Side-chain replacements in a minibinder against Rhagoletis NATD1

The binder covers a surface near the C-terminal end of the NATD1 sequence from Rhagoletis, where strands, helical segments and loops present a mix of nonpolar, polar and charged side chains. All structures and outcomes here are computational predictions, not experimental measurements.

Target: MLSRFYGLAITKIHPTMRMFCVNGSTKLHVQHSLDENQFFVDVGPLRAHLDYEKEGRRMRIVHTEVPSAIEGRGLGKFLAKEALEYAAKNDLNLKVDCEFVQHYINKYEPKYIKLMSE

Starting binder, 68 residues: MSRKERLILLLQRGRERAKKRGNLYKSYKYFKILQKIKKNPDITAKEIEKKIRYWMSDDPEFMKEINQ

A model of the two together, with the target as the first chain:
């Protein structure tokens, strides 16, 4: 029985997924579900996620949620980073209606402001 | 003061407020609306209000001001 292939549902992992440990031994796996318009990180039974809407070339970042039990690990920042890189790589017209991601852009990545093309 | 002139004034104040608070993204949203007004002098107050509702709904303080 080749059970090692049984759990490879991870094939839904978008090519922009990052497998990096930043300043430590922990690997962070931001996944991107194109079917659900969601970036997410699973930590056991909990999910940190960023939700967006996409219509044609317009992308609206709607909500970011990190369960309190897994806060303080930078998960929201990694979600925002992946979503913004996706928008930039695909030349999308960005609207950010999520306060967390607006703060992330203002503090860490102001270069993404230019993606608001209207 | 006309409705259009009031909206322009409030947009300018909103941009400066956002800029002073270090909110670059919000400041840029105000700037883009003002730039569209400059490029289309015939734009109506109603059209400006539509852009405001689309882009500035995340600023309830500002939305309250424009409804006064």
């Amino acid at each position: 029985m080749l059970s090692r292939f049984y759990g490879l549902a991870i094939t839904k992992i978008h090519p922009t997924m990052r497998m990096f440990c930043v300043n430590g031994s922990t690997k962070l796996h931001v996944q991107h579900s194109l079917d659900e318009n969601q970036f997410f990180v699973d930590v056991g039974p909990l999910r940190a996620h960023l939700d967006y809407e996409k219509e044609g070339r317009r992308m609206r970042i709607v909500h970011t949620e990190v369960p309190s039990a897994i806060e303080g690990r930078g998960l929201g920042k990694f979600l925002a980073k992946e979503a913004l890189e996706y928008a930039a790589k695909n030349d999308l017209n960005l609207k950010v209606d999520c306060e967390f991601v607006q703060h992330y852009i203002n503090k860490y990545e102001p270069k993404y402001i230019k993606l608001m093309s209207e | 003061m006309s409705r259009k002139e009031r909206l322009i004034l409030l947009l300018q104040r909103g941009r400066e407020r956002a800029k002073k608070r270090g909110n670059l993204y919000k400041s840029y949203k105000y700037f883009k609306i003002l730039q569209k007004i400059k490029k289309n002098p015939d734009i109506t107050a109603k059209e400006i209000e539509k852009k405001i509702r689309y882009w500035m709904s995340d600023d309830p303080e500002f939305m309250k001001e424009i409804n006064q």

At the start, binder Asn23, Leu24 and Tyr25, around the beginning of helix 2, hydrogen-bond to target Asn106, while Tyr25 and Tyr28 cover target Ile113 and Met116. From helix 3, Tyr54 and Trp55 lie against target Lys95. All replacements are in the binder, and the starting design serves as the first lead.

1. K29H ranks worse than the starting design. Lys29 in helix 2 rests against target Met116, and with histidine the binder has no reliable placement. The shorter, stiffer ring may be a poor substitute for lysine's flexible chain, and Lys29 stays.

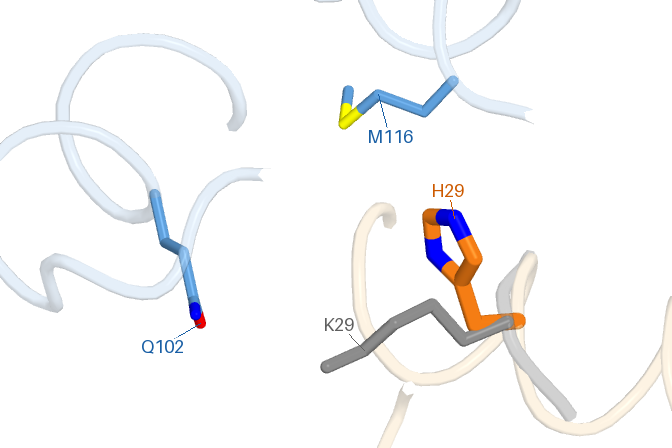
K29H beside target Gln102 and Met116, with the old side chain gray, the new one orange and target residues blue. Each close-up shows one of several predicted models, with close polar atoms joined by dashes; the discussion ignores those that don't recur across predictions.

2. S57N is predicted to improve binding. Ser57, in the loop after helix 3, has no lasting contact with the target, whereas asparagine hydrogen-bonds to target Lys95. The longer amide probably spans a gap that the hydroxyl cannot. This variant becomes the current lead.

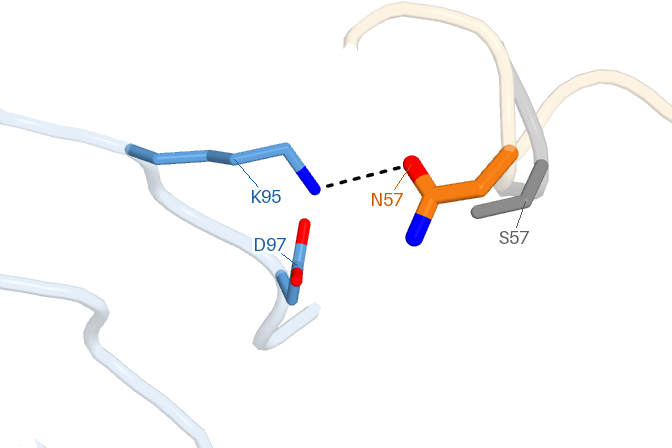
S57N with target Lys95 and Asp97.

3. Y28M leaves predicted binding about unchanged. Methionine at this helix 2 position covers target Ile113 and Met116 as tyrosine does, and binder Lys32 comes to rest on that same Met116. Either side chain seems to serve the nonpolar patch in this background, and the current lead keeps Tyr28.

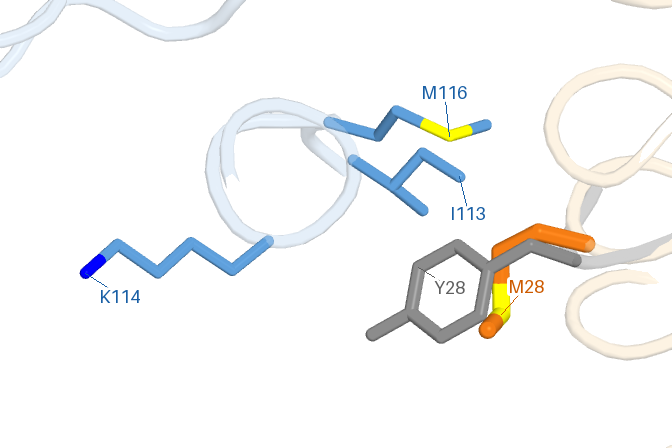
Y28M with target Ile113, Lys114 and Met116.

4. N23D/Y28M/K51R ranks far better. In the loop before helix 2, Asp23 preserves the hydrogen bond to target Asn106, and Met28 stays on target Ile113 and Met116. In helix 3, Arg51 forms a salt bridge with target Glu118, where Lys51 has no steady partner. Binder Leu24 now meets target Ile113, and Lys32 takes over from Lys29 against target Met116, also bonding to its backbone. Charge pairing and a closer fit of helix 2 are both plausible causes, but this trial cannot separate them. All three replacements enter the current lead.

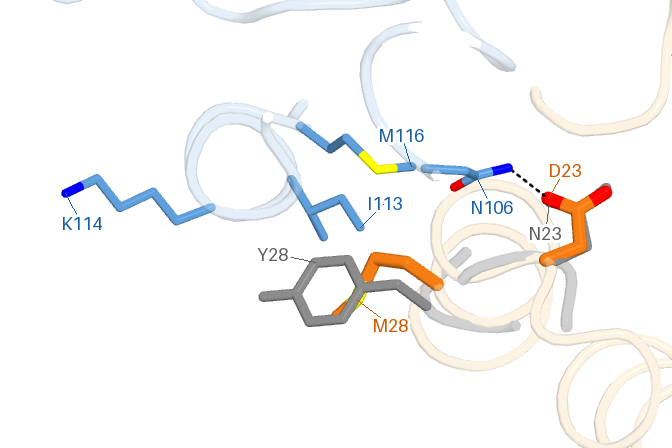
Y28M and N23D with target Asn106, Ile113 and Met116.

5. A18N is favored by the calculation. Neither alanine nor asparagine at this helix 1 site makes steady contact with the target. Elsewhere, Leu24 gains packing against target Pro110 and Tyr25 against target Ile113, while binder Asp58 loses its hydrogen bond to target Gln102. The effect appears indirect, perhaps a shift in how helix 2 sits. Asn18 is carried forward.

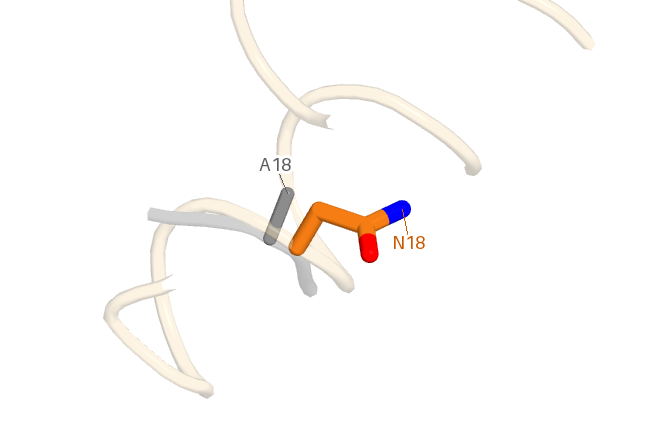
A18N, with no target residue near enough to draw.

6. Y25N/K32R/K36M greatly reduces predicted binding. In the current lead, Tyr25 lies among target Val96, Gln102, Ile113 and Met116 and bonds to the Val96 backbone. Lys32 holds target Met116, and Lys36 only grazes target Glu118. With these helix 2 residues replaced, no dependable pose emerges. Loss of the tyrosine ring is a likely cause, though none of the replacements is tested alone, and none is kept.

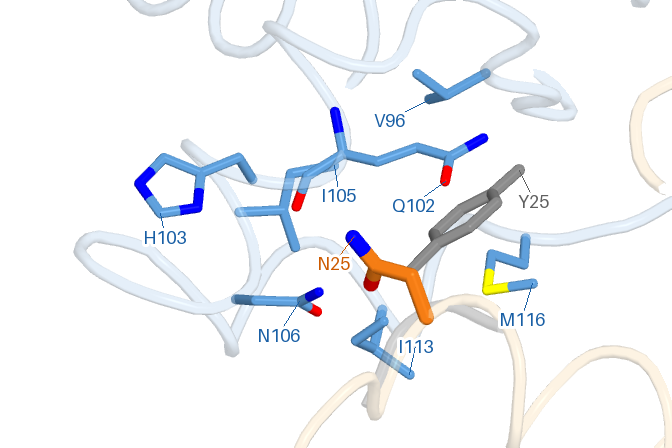
Y25N laid onto the earlier design's pose, among target residues including Val96, Gln102, Ile113 and Met116.

7. With K26Q, predicted binding is essentially unchanged. Lys26 in helix 2 only brushes target Glu99 and Gln102. Glutamine hydrogen-bonds to the latter, but binder Leu24 slips off target Pro110. The changes may cancel, or the new bond may be worth little more than one to water. Lys26 remains.

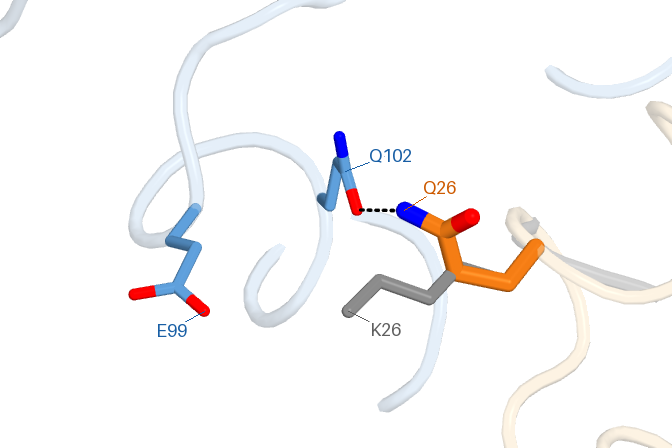
K26Q with target Glu99 and Gln102.

8. Y54F ranks about level with the current lead. Removing the hydroxyl from this helix 3 residue costs the hydrogen bond and packing with target Arg58. The ring still lies on target Lys95 and Glu118, and the backbone bond to that lysine persists. The hydroxyl therefore looks dispensable, although the current lead retains Tyr54.

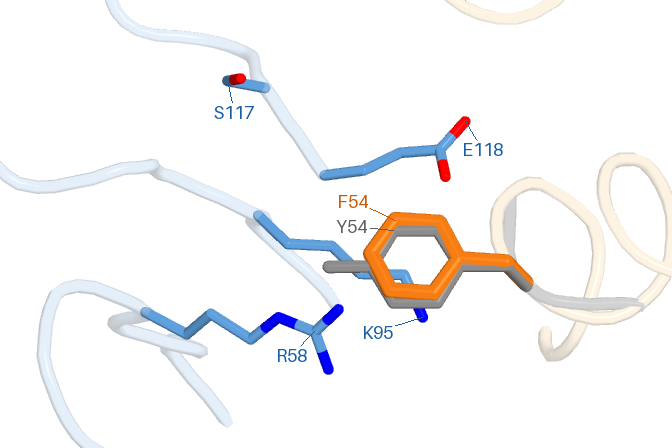
Y54F with target Arg58, Lys95, Ser117 and Glu118.

9. Y54Q is predicted to bind much more weakly. Glutamine removes the ring that rests on target Arg58, Lys95 and Glu118, and the binder can no longer be placed with confidence. Set beside Y54F, this suggests that the position needs a broad face against the carbon stems of those charged side chains, which an amide cannot supply. The replacement is dropped.

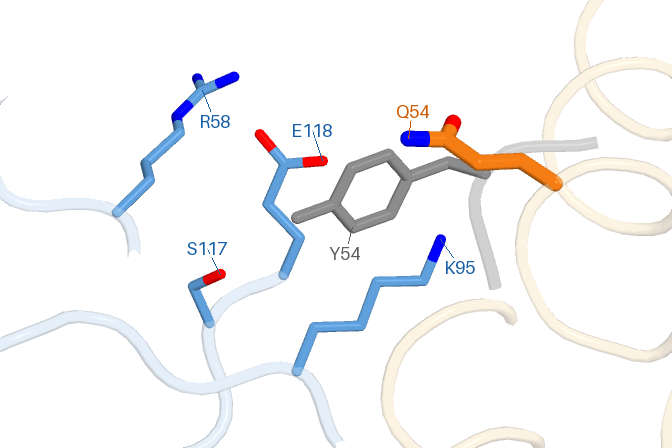
Y54Q with target Arg58, Lys95, Ser117 and Glu118.

10. L24Q makes no clear difference to predicted binding. Glutamine keeps the backbone hydrogen bond to target Asn106 and still touches target Ile113, presumably through its methylene groups. Its contact with target Pro110 lapses, as does that of binder Tyr25 with target Ile113, without evident cost. Leu24 stays.

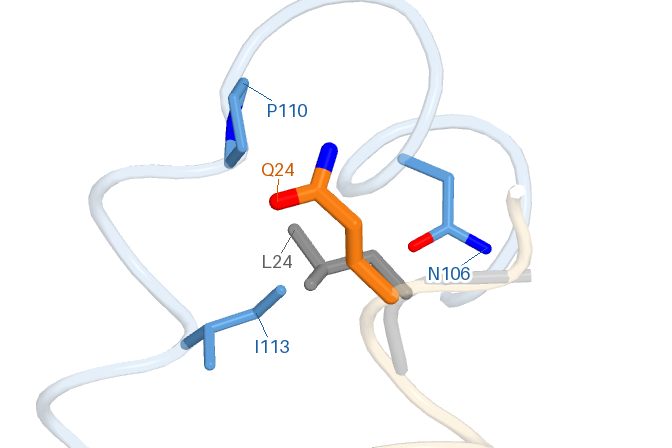
L24Q with target Asn106, Pro110 and Ile113.

11. Y25W is strongly disfavored by the calculation. Tryptophan reaches further, adding target Leu94, Lys95 and Ile105 to its neighbors, but lacks tyrosine's hydrogen bond to the target Val96 backbone. Binder Leu24 leaves target Pro110, and Tyr54 leaves target Glu118. The larger ring may both forfeit a polar anchor and displace the surrounding interface, so Tyr25 is retained.

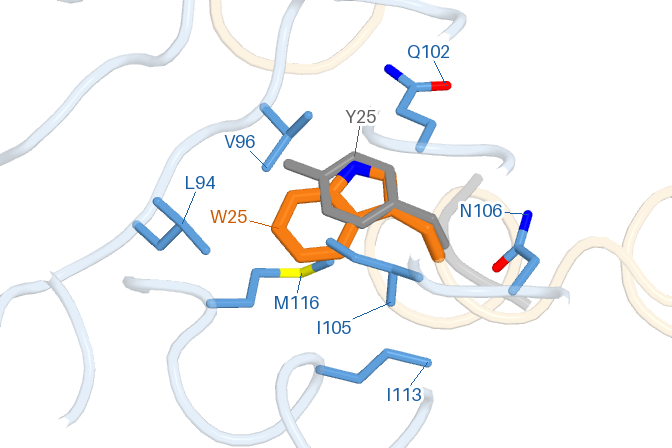
Y25W among target Leu94, Val96, Gln102, Ile105, Asn106, Ile113 and Met116.

12. M28Y, a return to the starting residue, ranks far worse. Tyrosine still covers target Ile113 and Met116, but binder Leu24 and Tyr25 both lose that isoleucine, and Leu24 also loses target Pro110. The same exchange in the other direction is neutral in trial 3, so methionine's value seems to depend on the replacements adopted since. Its flexible chain may permit a close seating of helix 2 that the ring obstructs. Met28 is kept.

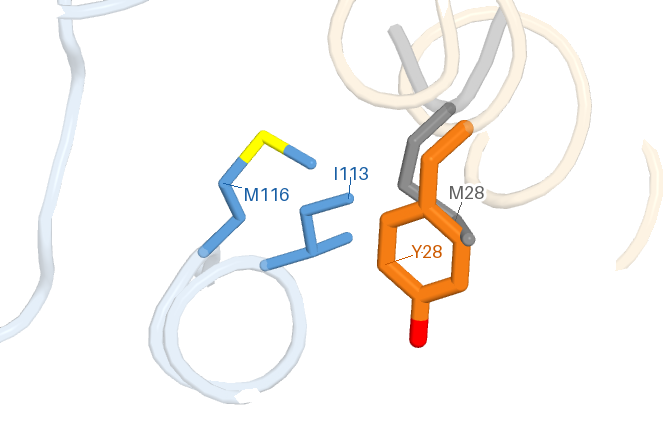
M28Y with target Ile113 and Met116.

13. D58Y is predicted to impair binding severely. Binder Asp58, a loop residue, sits near the like charge of target Asp97. Tyrosine removes that pairing, lies against the target aspartate and hydrogen-bonds to target Arg60. However, Asn57 loses its bond to target Lys95, while Leu24 and Tyr25 part from target Pro110 and Ile113, respectively. The local gain seems to be outweighed by disturbance elsewhere, and Asp58 stays.

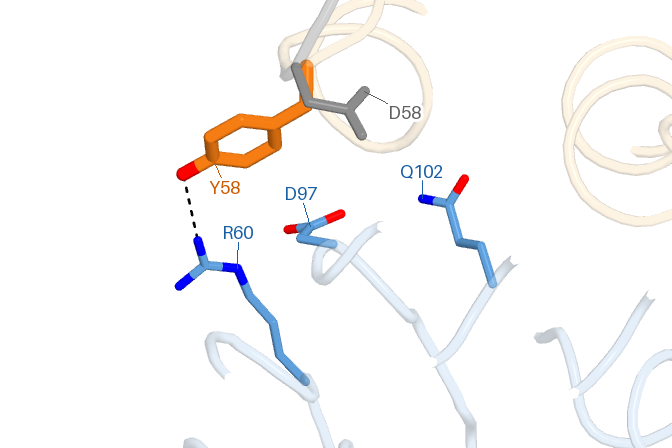
D58Y with target Arg60, Asp97 and Gln102.

14. N57T reduces predicted binding. In the current lead, Asn57 hydrogen-bonds to target Lys95 and Asp97, whereas threonine holds only the aspartate. Like the original serine, it is probably too short to engage the lysine. Asn57 is retained.

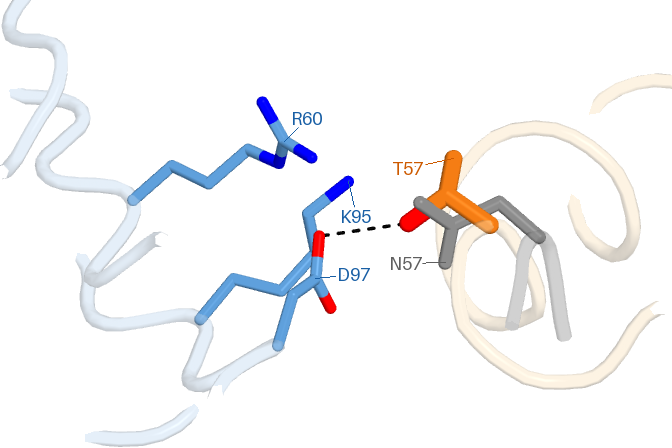
N57T with target Arg60, Lys95 and Asp97.

15. D23A is predicted to bind more weakly. Alanine cannot form the side-chain hydrogen bond to target Asn106 and scarcely reaches that residue. New packing of binder Lys26 on target Gln102 apparently fails to compensate. Both asparagine and aspartate make the bond, which points to a need for a polar partner here. Asp23 remains.

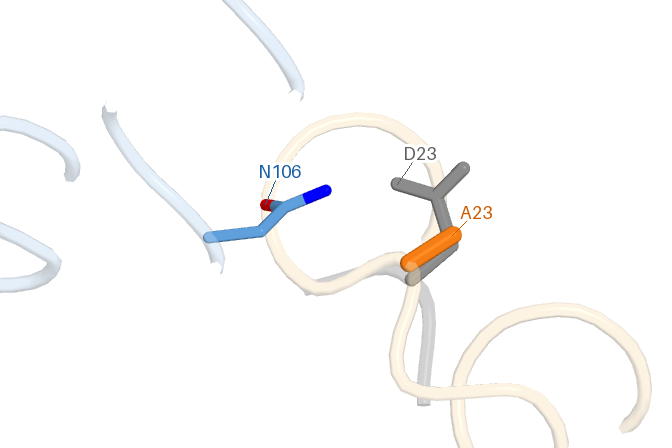
D23A with target Asn106.

16. L24S ranks far below the current lead. The backbone bond to target Asn106 survives, but serine covers neither target Pro110 nor Ile113. Binder Tyr25 also loses target Ile113, and Tyr54 loses target Glu118. Since glutamine is tolerated, the requirement seems to be enough length to reach the isoleucine, more than strict hydrophobicity. Leu24 is kept.

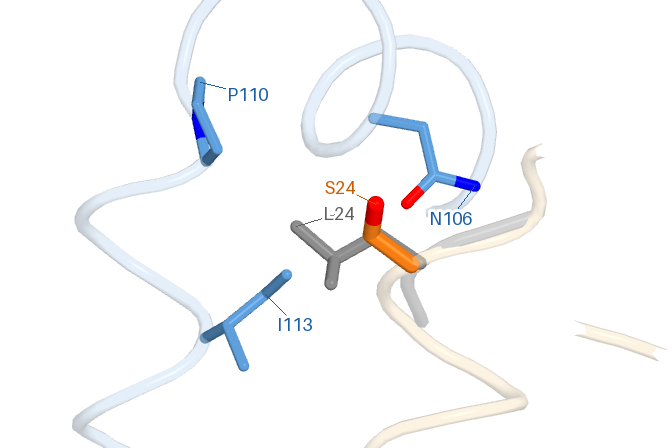
L24S with target Asn106, Pro110 and Ile113.

17. With Y25V, predicted binding is sharply reduced. Valine still contacts target Gln102, Ile113 and Met116, but neither touches target Val96 nor bonds to its backbone. Binder Lys29 takes up that backbone bond and pairs with target Asp97, while Leu24 and Lys32 lose packing on target Pro110 and Met116, respectively. Together with Y25W, this suggests that the site suits tyrosine's particular combination of ring and hydroxyl. The replacement is not adopted.

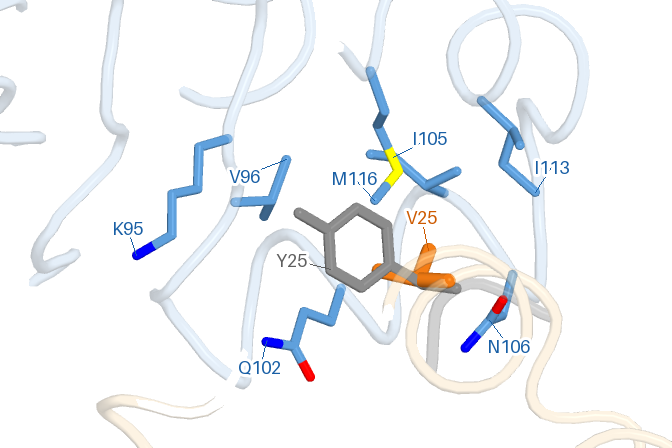
Y25V among target Lys95, Val96, Gln102, Ile105, Asn106, Ile113 and Met116.

The best design overall is the lead from trial 5, carrying A18N/N23D/Y28M/K51R/S57N. It ranks far better than the start, and its interface is predicted with confidence.

Final binder: MSRKERLILLLQRGRERNKKRGDLYKSMKYFKILQKIKKNPDITAKEIEKRIRYWMNDDPEFMKEINQ

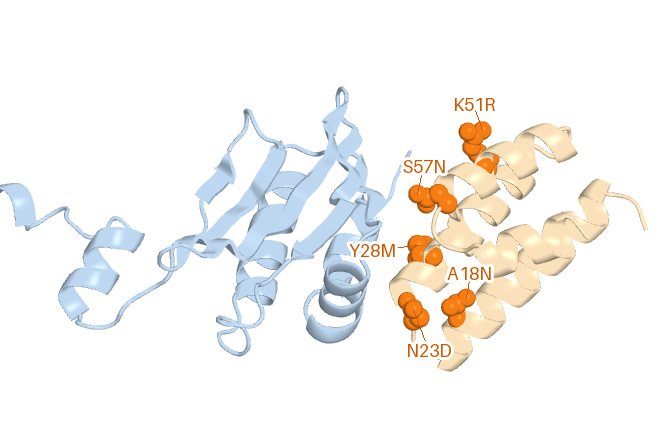
The whole final complex, with the target pale blue, the binder pale orange and side chains that differ from the start as orange spheres.

The predictions favor a binder that seats helix 2 on the target's nonpolar Pro110, Ile113 and Met116. Position 25 prefers tyrosine, whose ring packs there while its hydroxyl reaches the target Val96 backbone. Position 24 needs the reach of leucine or glutamine, position 28 prefers flexible methionine in the final background, and position 23 wants a hydrogen-bond partner for target Asn106. Asn18 appears to help from outside the interface.

On the target's charged side, the calculation favors an aromatic ring at binder position 54 and an asparagine at 57 that links target Lys95 and Asp97. Binder Lys32 on target Met116, and Arg51 and Trp55 on target Glu118, complete the modelled interface, although their separate contributions are untested. The predictions argue against shortening residue 23, 24 or 57, making residue 25 larger or smaller, removing the ring at 54, and placing histidine at 29 or tyrosine at 28 or 58, even where a new side chain makes attractive contacts of its own.